# Fitting a nanobody to S-adenosylmethionine decarboxylase

The target is the S-adenosylmethionine decarboxylase proenzyme from Pseudomonadota, the precursor of an enzyme in polyamine synthesis.

Target sequence: MSATVASYLPCGRHLIADLYGVAAEKLRDASSMEALLRAAAEAAGAHILFSHFHSFDAGQGITGVVLLAESHITIHTWPEHGYAALDIFICGQAQAELALQYIKQSLAATHCELNRIQRGQSKM

The site is largely helical. One stretch runs from E42 through A43 and A44 into a loop at G45, and the other includes A94, Q95, E97, L98, Q101, Y102 and Q105.

The binder is a 113-residue nanobody, starting from this sequence: EVQLVESGGGVVQPGGSLRLSCVASRISSLSEFSAWYRQTPGNQRDWLATILNDDLLNYADSVKGRFTVSRDNAKNTVYLQMNSLRPEDTALYYCRDLLGDYWGQGTLVTVSS

Predicted starting complex, target first:
Amino acid sequence: MSATVASYLPCGRHLIADLYGVAAEKLRDASSMEALLRAAAEAAGAHILFSHFHSFDAGQGITGVVLLAESHITIHTWPEHGYAALDIFICGQAQAELALQYIKQSLAATHCELNRIQRGQSKM
Amino acid sequence: EVQLVESGGGVVQPGGSLRLSCVASRISSLSEFSAWYRQTPGNQRDWLATILNDDLLNYADSVKGRFTVSRDNAKNTVYLQMNSLRPEDTALYYCRDLLGDYWGQGTLVTVSS
């Protein structure tokens, strides 16, 4: 078994982040959120295939996805609670962490509870 | 306003090296969270590298192992060290403050014999 085989095996870093203390107005505008998550993917060096974001009635929040060649980023928001449930699954560890930090800092979240899950651990 | 100024571009032979600098005119997030891009005429800007503090780095496959990003917070400056340059590296090079969403004007790198 060689080190080069590991680069062809399924693997990825799954970051599951609960973002708190986000201003409600940042969590209501689907177009702005889509632009933000696409920018996060680009800053991480990921390749975007498609994105779609849906706004719920009466400013109740957003749900959305950015599909990547390397996997995906998803978000669901609750503006009334200043809360966003963020899911980042990207093959490269540095890519996932860069996307997360971009989003956290752009949303000015005051608190983040993060779980890191390694997927595809049958690598090698 | 924050202005980003790239410098260090020029003409270099294949296999050569250049170091690009990008400096912010005032306090900014440039040295904290920034990226480098390049652009050839008629094409979109290509992402090259992103750096967050001293902790996280990512490079495009086309430059990995040849280009290195670094920073100097005291000078509000980020650098791109380019080694083993090839003719296809000829482009206008830009830095970007990712959090402030500021771009520089670009510095031209020409790799030719």
């Amino acid at each position: 078994m060689s080190a080069t085989v590991a680069s062809y095996l399924p693997c990825g870093r799954h970051l599951i982040a609960d973002l708190y203390g986000v201003a409600a107005e940042k969590l209501r505008d689907a177009s702005s959120m889509e632009a933000l998550l696409r920018a996060a993917a680009e800053a991480a060096g990921a390749h975007i295939l498609f994105s779609h974001f849906h706004s719920f009635d009466a400013g109740q929040g957003i749900t959305g996805v950015v599909l990547l060649a390397e996997s995906h980023i998803t978000i669901h928001t609750w503006p009334e609670h200043g809360y966003a449930a963020l899911d980042i699954f990207i093959c490269g560890q540095a890519q996932a962490e860069l996307a997360l930090q971009y989003i956290k800092q752009s949303l000015a979240a005051t608190h983040c509870e993060l779980n890191r899950i390694q997927r595809g651990q049958s690598k090698m | 306003e924050v202005q980003l100024v790239e410098s260090g571009g020029g003409v270099v032979q294949p296999g050569g090296s250049l170091r690009l600098s990008c400096v912010a005119s005032r306090i900014s997030s440039l040295s904290e969270f920034s990226a480098w891009y390049r652009q050839t005429p008629g094409n979109q800007r290509d992402w090259l590298a992103t750096i967050l503090n001293d902790d996280l780095l990512n490079y495009a496959d086309s430059v990995k192992g040849r280009f290195t990003v670094s920073r100097d917070n005291a000078k509000n400056t980020v650098y791109l060290q380019m080694n083993s340059l090839r003719p296809e590296d000829t482009a206008l090079y830009y830095c970007r403050d990712l959090l402030g969403d500021y771009w520089g004007q670009g510095t031209l790198v020409t790799v030719s014999s």

Residues are numbered sequentially along each chain, without an antibody numbering scheme. Both chains have an L98, so I always say whose it is. Every structure and outcome here is a model's prediction, not an experimental result.

## Round 1: L56Q and L98M

In the starting design, the binder's L56 in CDR2 rests against target E97 and L98, while its own L98 in CDR3 lies on target A43 and Y102. Substituting both is likely a large setback. The variant cannot be placed reliably on the target. Glutamine is more polar than leucine and methionine more flexible, so either could loosen the packing, but their effects cannot be separated.

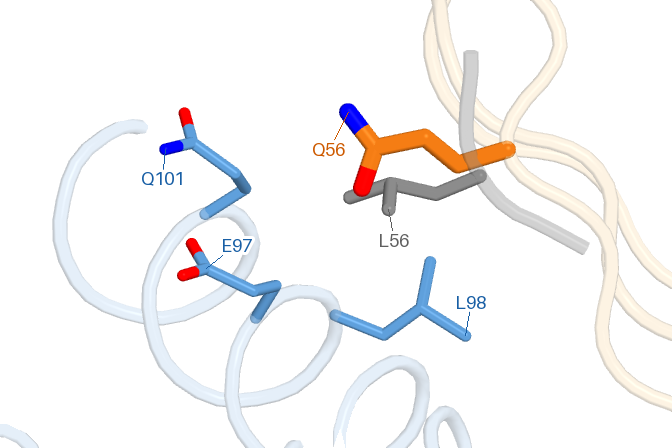
L56Q, with the variant laid onto the earlier design's pose near target E97, L98 and Q101, showing the old side chain in gray, the new one in orange and target residues in blue. Here and below, any dashes link polar atoms that lie close in one sampled model; only those that persist from model to model count as bonds in the text.

## Round 2: F33W

Let's talk about F33W, in CDR1, where the binder's phenylalanine lies across target L98, Q101 and Y102. It is predicted to hurt binding badly. No dependable binding mode emerges, perhaps because the larger indole does not fit where the phenyl ring sits.

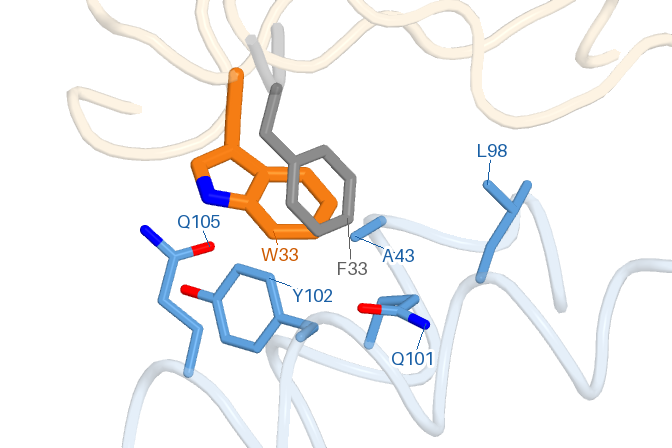
F33W beside target A43, L98, Q101, Y102 and Q105.

## Round 3: N58G

The binder's N58, in CDR2, hydrogen-bonds to the backbone of target A44. The N58G variant's predicted binding parallels the running best, so the starting design stays. Glycine only grazes target A94 and L98, but the binder's framework W47 now meets target A44, and its R96 forms a salt bridge with target E42. These gains may offset the lost hydrogen bond.

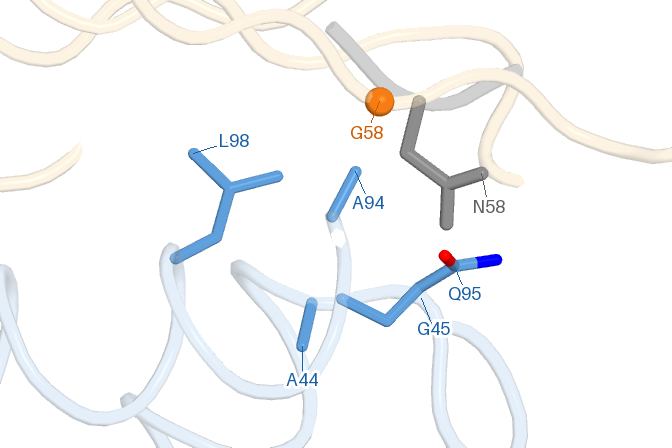
N58G near target A44, G45, A94, Q95 and L98.

## Round 4: T50I and L99Q

The binder's T50, in CDR2, hydrogen-bonds to the backbone of target A43 and nestles against that alanine and target L98. Its L99, in CDR3, leans on target Q105. T50I with L99Q is likely a setback, and the model finds no convincing placement. Isoleucine lacks threonine's hydroxyl, which is a plausible cost, though the glutamine could also be responsible.

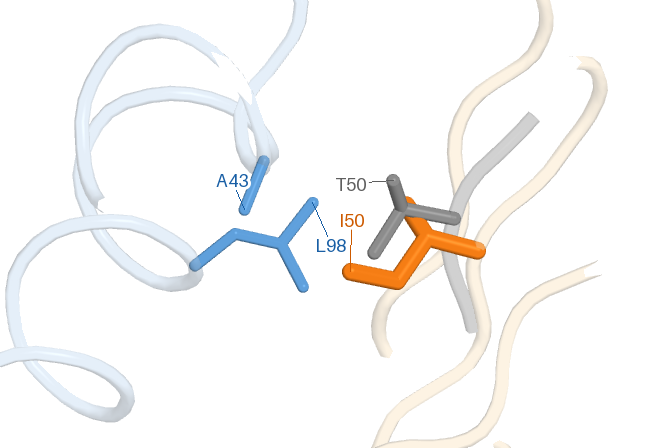
T50I beside target A43 and L98.

## Round 5: F33Y

Next is F33Y, which adds a hydroxyl to the binder's ring on target L98, Q101 and Y102. It is predicted to weaken binding sharply, leaving the complex without a trustworthy geometry. The hydroxyl needs both room and a polar partner, and this arrangement may not readily supply them.

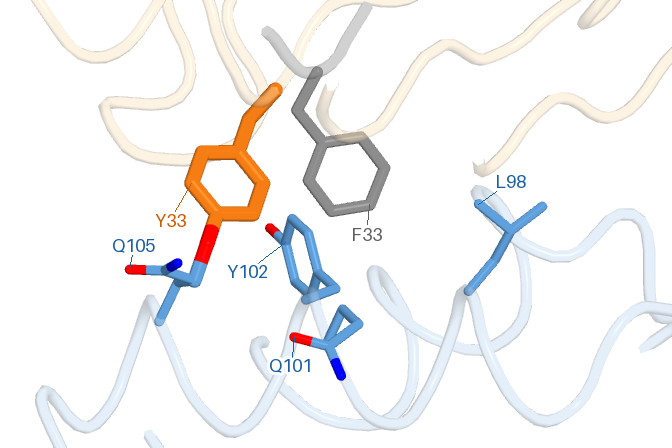
F33Y beside target L98, Q101, Y102 and Q105.

## Round 6: F33V

F33V puts a small, branched hydrocarbon in place of the binder's ring against target L98, Q101 and Y102. Its predicted binding falls far below the running best, and its position is uncertain. Hydrophobicity alone seems insufficient, probably because valine cannot span the same surface.

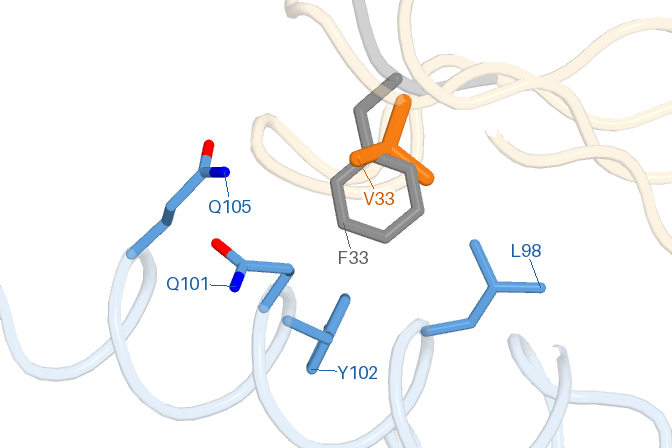
F33V, with the variant laid onto the earlier design's pose near target L98, Q101, Y102 and Q105.

## Round 7: L57E

The binder's L57, in CDR2, only brushes target A94 and L98. L57E is likely a major setback, with no reliable docking. Such light contacts do not explain the loss. The new charge might disturb CDR2 or be repelled by target E97, but both ideas are speculative.

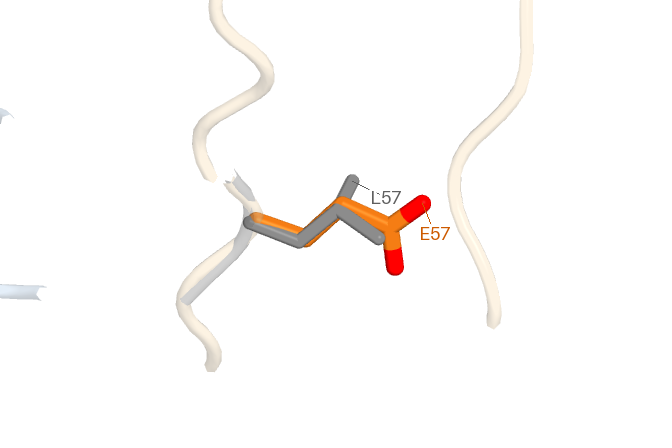
L57E, with no target residue close enough to be drawn.

## Round 8: S34M

Consider S34M, at a CDR1 position that makes no lasting contact with the target. It is predicted to help binding, and it becomes the running best. Methionine makes no lasting contact either, but the binder's neighboring F33 now also reaches target Q105. I suspect an indirect effect, with methionine adjusting how the loop presents that ring.

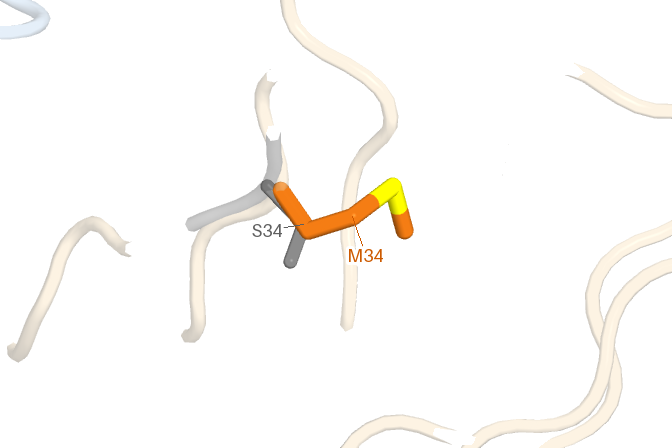
S34M, with no target residue close enough to be drawn.

## Round 9: N58G and L99N

With M34 in place, the binder's N58 still bonds to the backbone of target A44, and its L99 lies against target Y102 and Q105. The double variant's predicted binding outperforms the running best, and both substitutions are carried forward.

G58 skims target A94 and L98, and N99 only just meets target Y102. Elsewhere, the binder's L56 gains target Q101, and the salt bridge from binder R96 to target E42 reappears. Shorter side chains may let the surfaces settle together differently. N58G alone was neutral before M34 arrived, and L99N is not tested alone, so the credit stays with the pair.

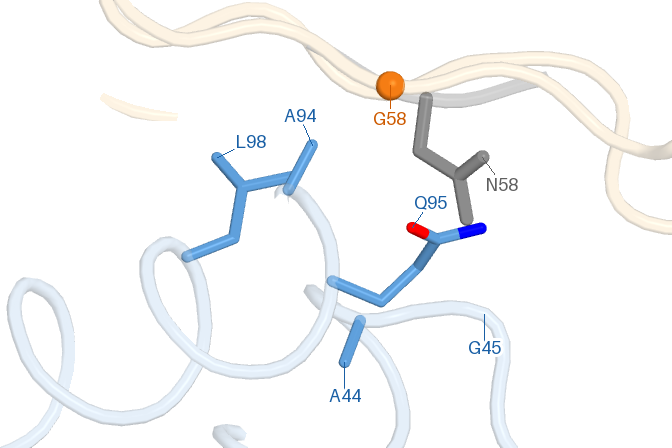
N58G near target A44, G45, A94, Q95 and L98.

## Round 10: F33D

F33D replaces the binder's ring on target L98, Q101 and Y102 with a short, charged side chain. It is likely a severe setback, and no credible placement remains. Aspartate presumably gives up the ring's packing while bringing a carboxylate, which is costly to strip of water, up to a partly nonpolar surface.

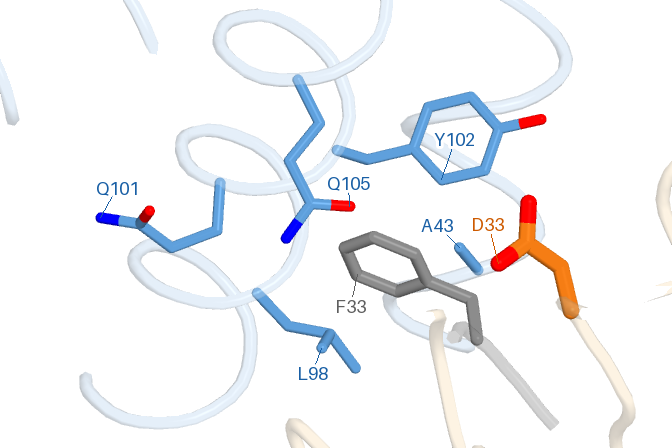
F33D beside target A43, L98, Q101, Y102 and Q105.

## Round 11: L52A

Let's turn to L52A, in CDR2, where the binder's leucine presses on target Q101. It is predicted to help binding and joins the running best. Alanine makes only glancing contact with target L98, while the binder's E32 now hydrogen-bonds to target Q101 and its W47 reaches target Q95. The leucine may have been crowding Q101, so that trimming it allows a better overall fit.

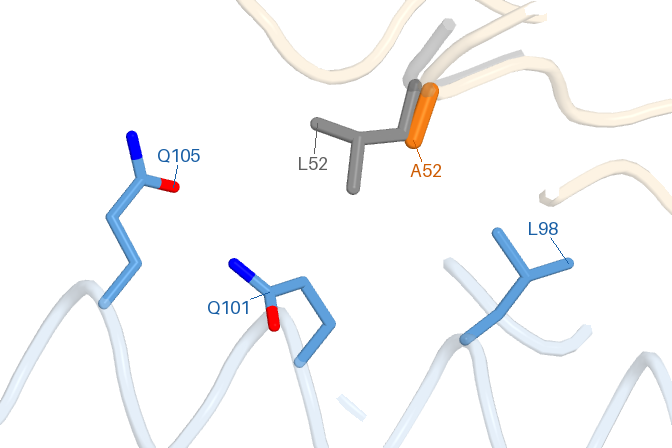
L52A near target L98, Q101 and Q105.

## Round 12: S31N and L98I

The binder's S31, in CDR1, has no persistent target contact. Its L98 sits on target A43 and now bonds through its backbone to target Y102. With S31N and L98I, predicted binding matches the running best, and neither is kept.

N31 stays out of the interface, and I98 lies against target A43 and Y102. The binder's N99 gains a hydrogen bond to target Y102, while its E32 loses the one to target Q101. This looks like a roughly even exchange.

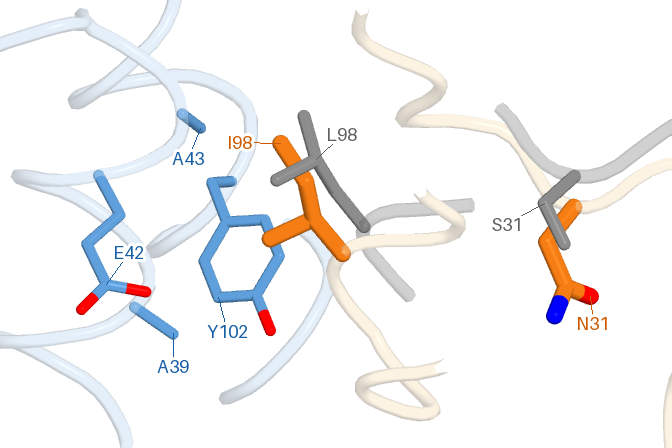
L98I and S31N, with target A39, E42, A43 and Y102.

## Round 13: L98I

Now L98I comes alone, at the binder position touching target A43 and bonded to target Y102. It is likely a wash, and leucine stays. The contacts shift just as in the previous round, so isoleucine is enough to produce that shift. Either isomer seems able to cover this nonpolar patch.

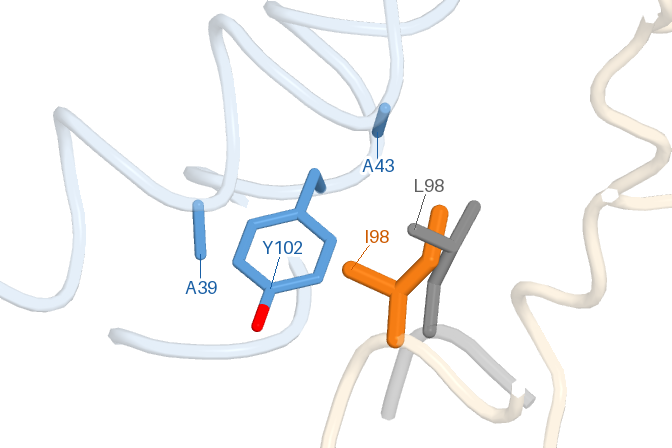
L98I beside target A39, A43 and Y102.

## Round 14: F33Y

Let's revisit F33Y on the updated binder, whose phenylalanine still covers target L98, Q101 and Y102. It is predicted to hurt binding, though less drastically than in round 5. Tyrosine now contacts target Y102 and hydrogen-bonds to its backbone, but gives up target L98 and Q101. The bond from binder E32 to target Q101 also disappears. Satisfying the hydroxyl apparently costs more in packing than the new bond repays.

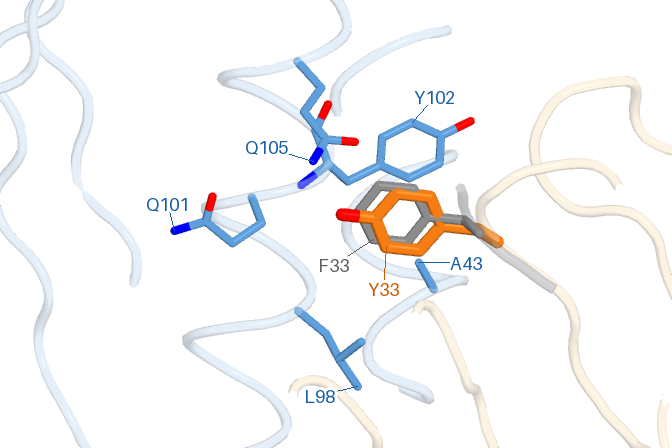
F33Y beside target A43, L98, Q101, Y102 and Q105.

## Round 15: S31N

S31N alone changes a binder serine with no lasting hold on the target. Its predicted binding parallels the running best, and serine is retained. Asparagine makes no steady contact either. The neighboring E32 loses its bond to target Q101 without evident penalty, which suggests that bond contributes little.

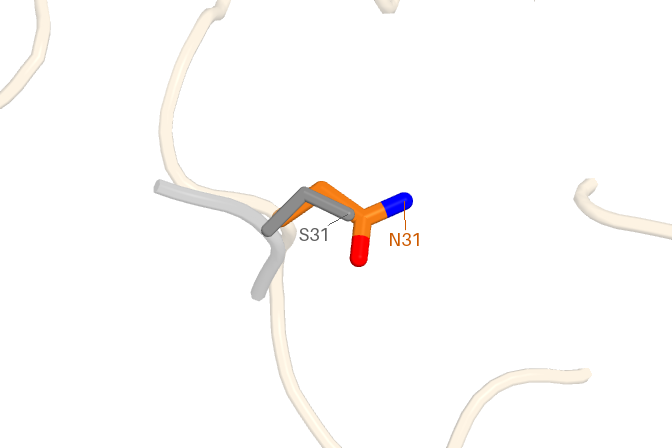
S31N, with no target residue close enough to be drawn.

## Round 16: G100N

The binder's G100, in CDR3, has no regular contact with the target. G100N is likely a wash and is not adopted. Asparagine also stays clear of the target, so the loop seems to accept a side chain here without benefiting from it.

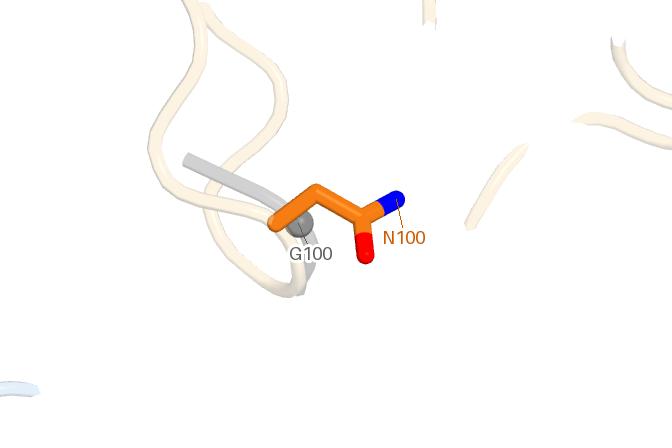
G100N, with no target residue close enough to be drawn.

## What the predictions favor

The overall best design comes from round 11 and carries S34M, L52A, N58G and L99N. It is predicted to bind far better than the starting nanobody, with a confidently modelled interface.

Final sequence: EVQLVESGGGVVQPGGSLRLSCVASRISSLSEFMAWYRQTPGNQRDWLATIANDDLLGYADSVKGRFTVSRDNAKNTVYLQMNSLRPEDTALYYCRDLNGDYWGQGTLVTVSS

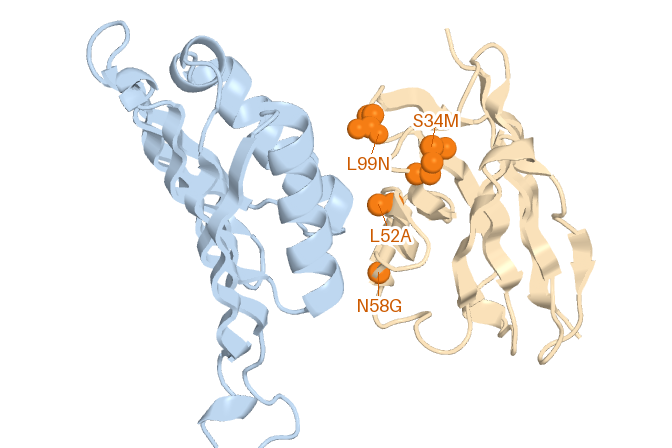
The whole final complex, with the target in pale blue, the binder in pale orange and side chains that differ from the start as orange spheres.

Above all, the predictions favor phenylalanine at binder position 33, spread over target L98, Q101 and Y102. The larger, smaller, hydroxylated and charged alternatives all fare worse. Around it, binder L56 covers target E97, L98 and Q101, and binder T50 combines packing with a hydrogen bond to the backbone of target A43. Those two are changed only in unfavorable pairs, so the case for keeping them is less direct. Binder position 98 takes leucine or isoleucine against target A43.

The binder's W47 extends the interface over target A44, G45 and Q95, and its Y59 backbone bonds to Q95. Binder R96 supplies a positive charge for target E42, while the bond from binder E32 to target Q101 appears dispensable.

Beyond this core, the predictions favor alanine at binder position 52, glycine at 58 together with asparagine at 99, and methionine at 34 for what seems to be indirect support. Asparagine at 31 or 100 offers nothing. They argue against glutamate at binder position 57, and against trading the packing of F33 for an extra hydrogen bond.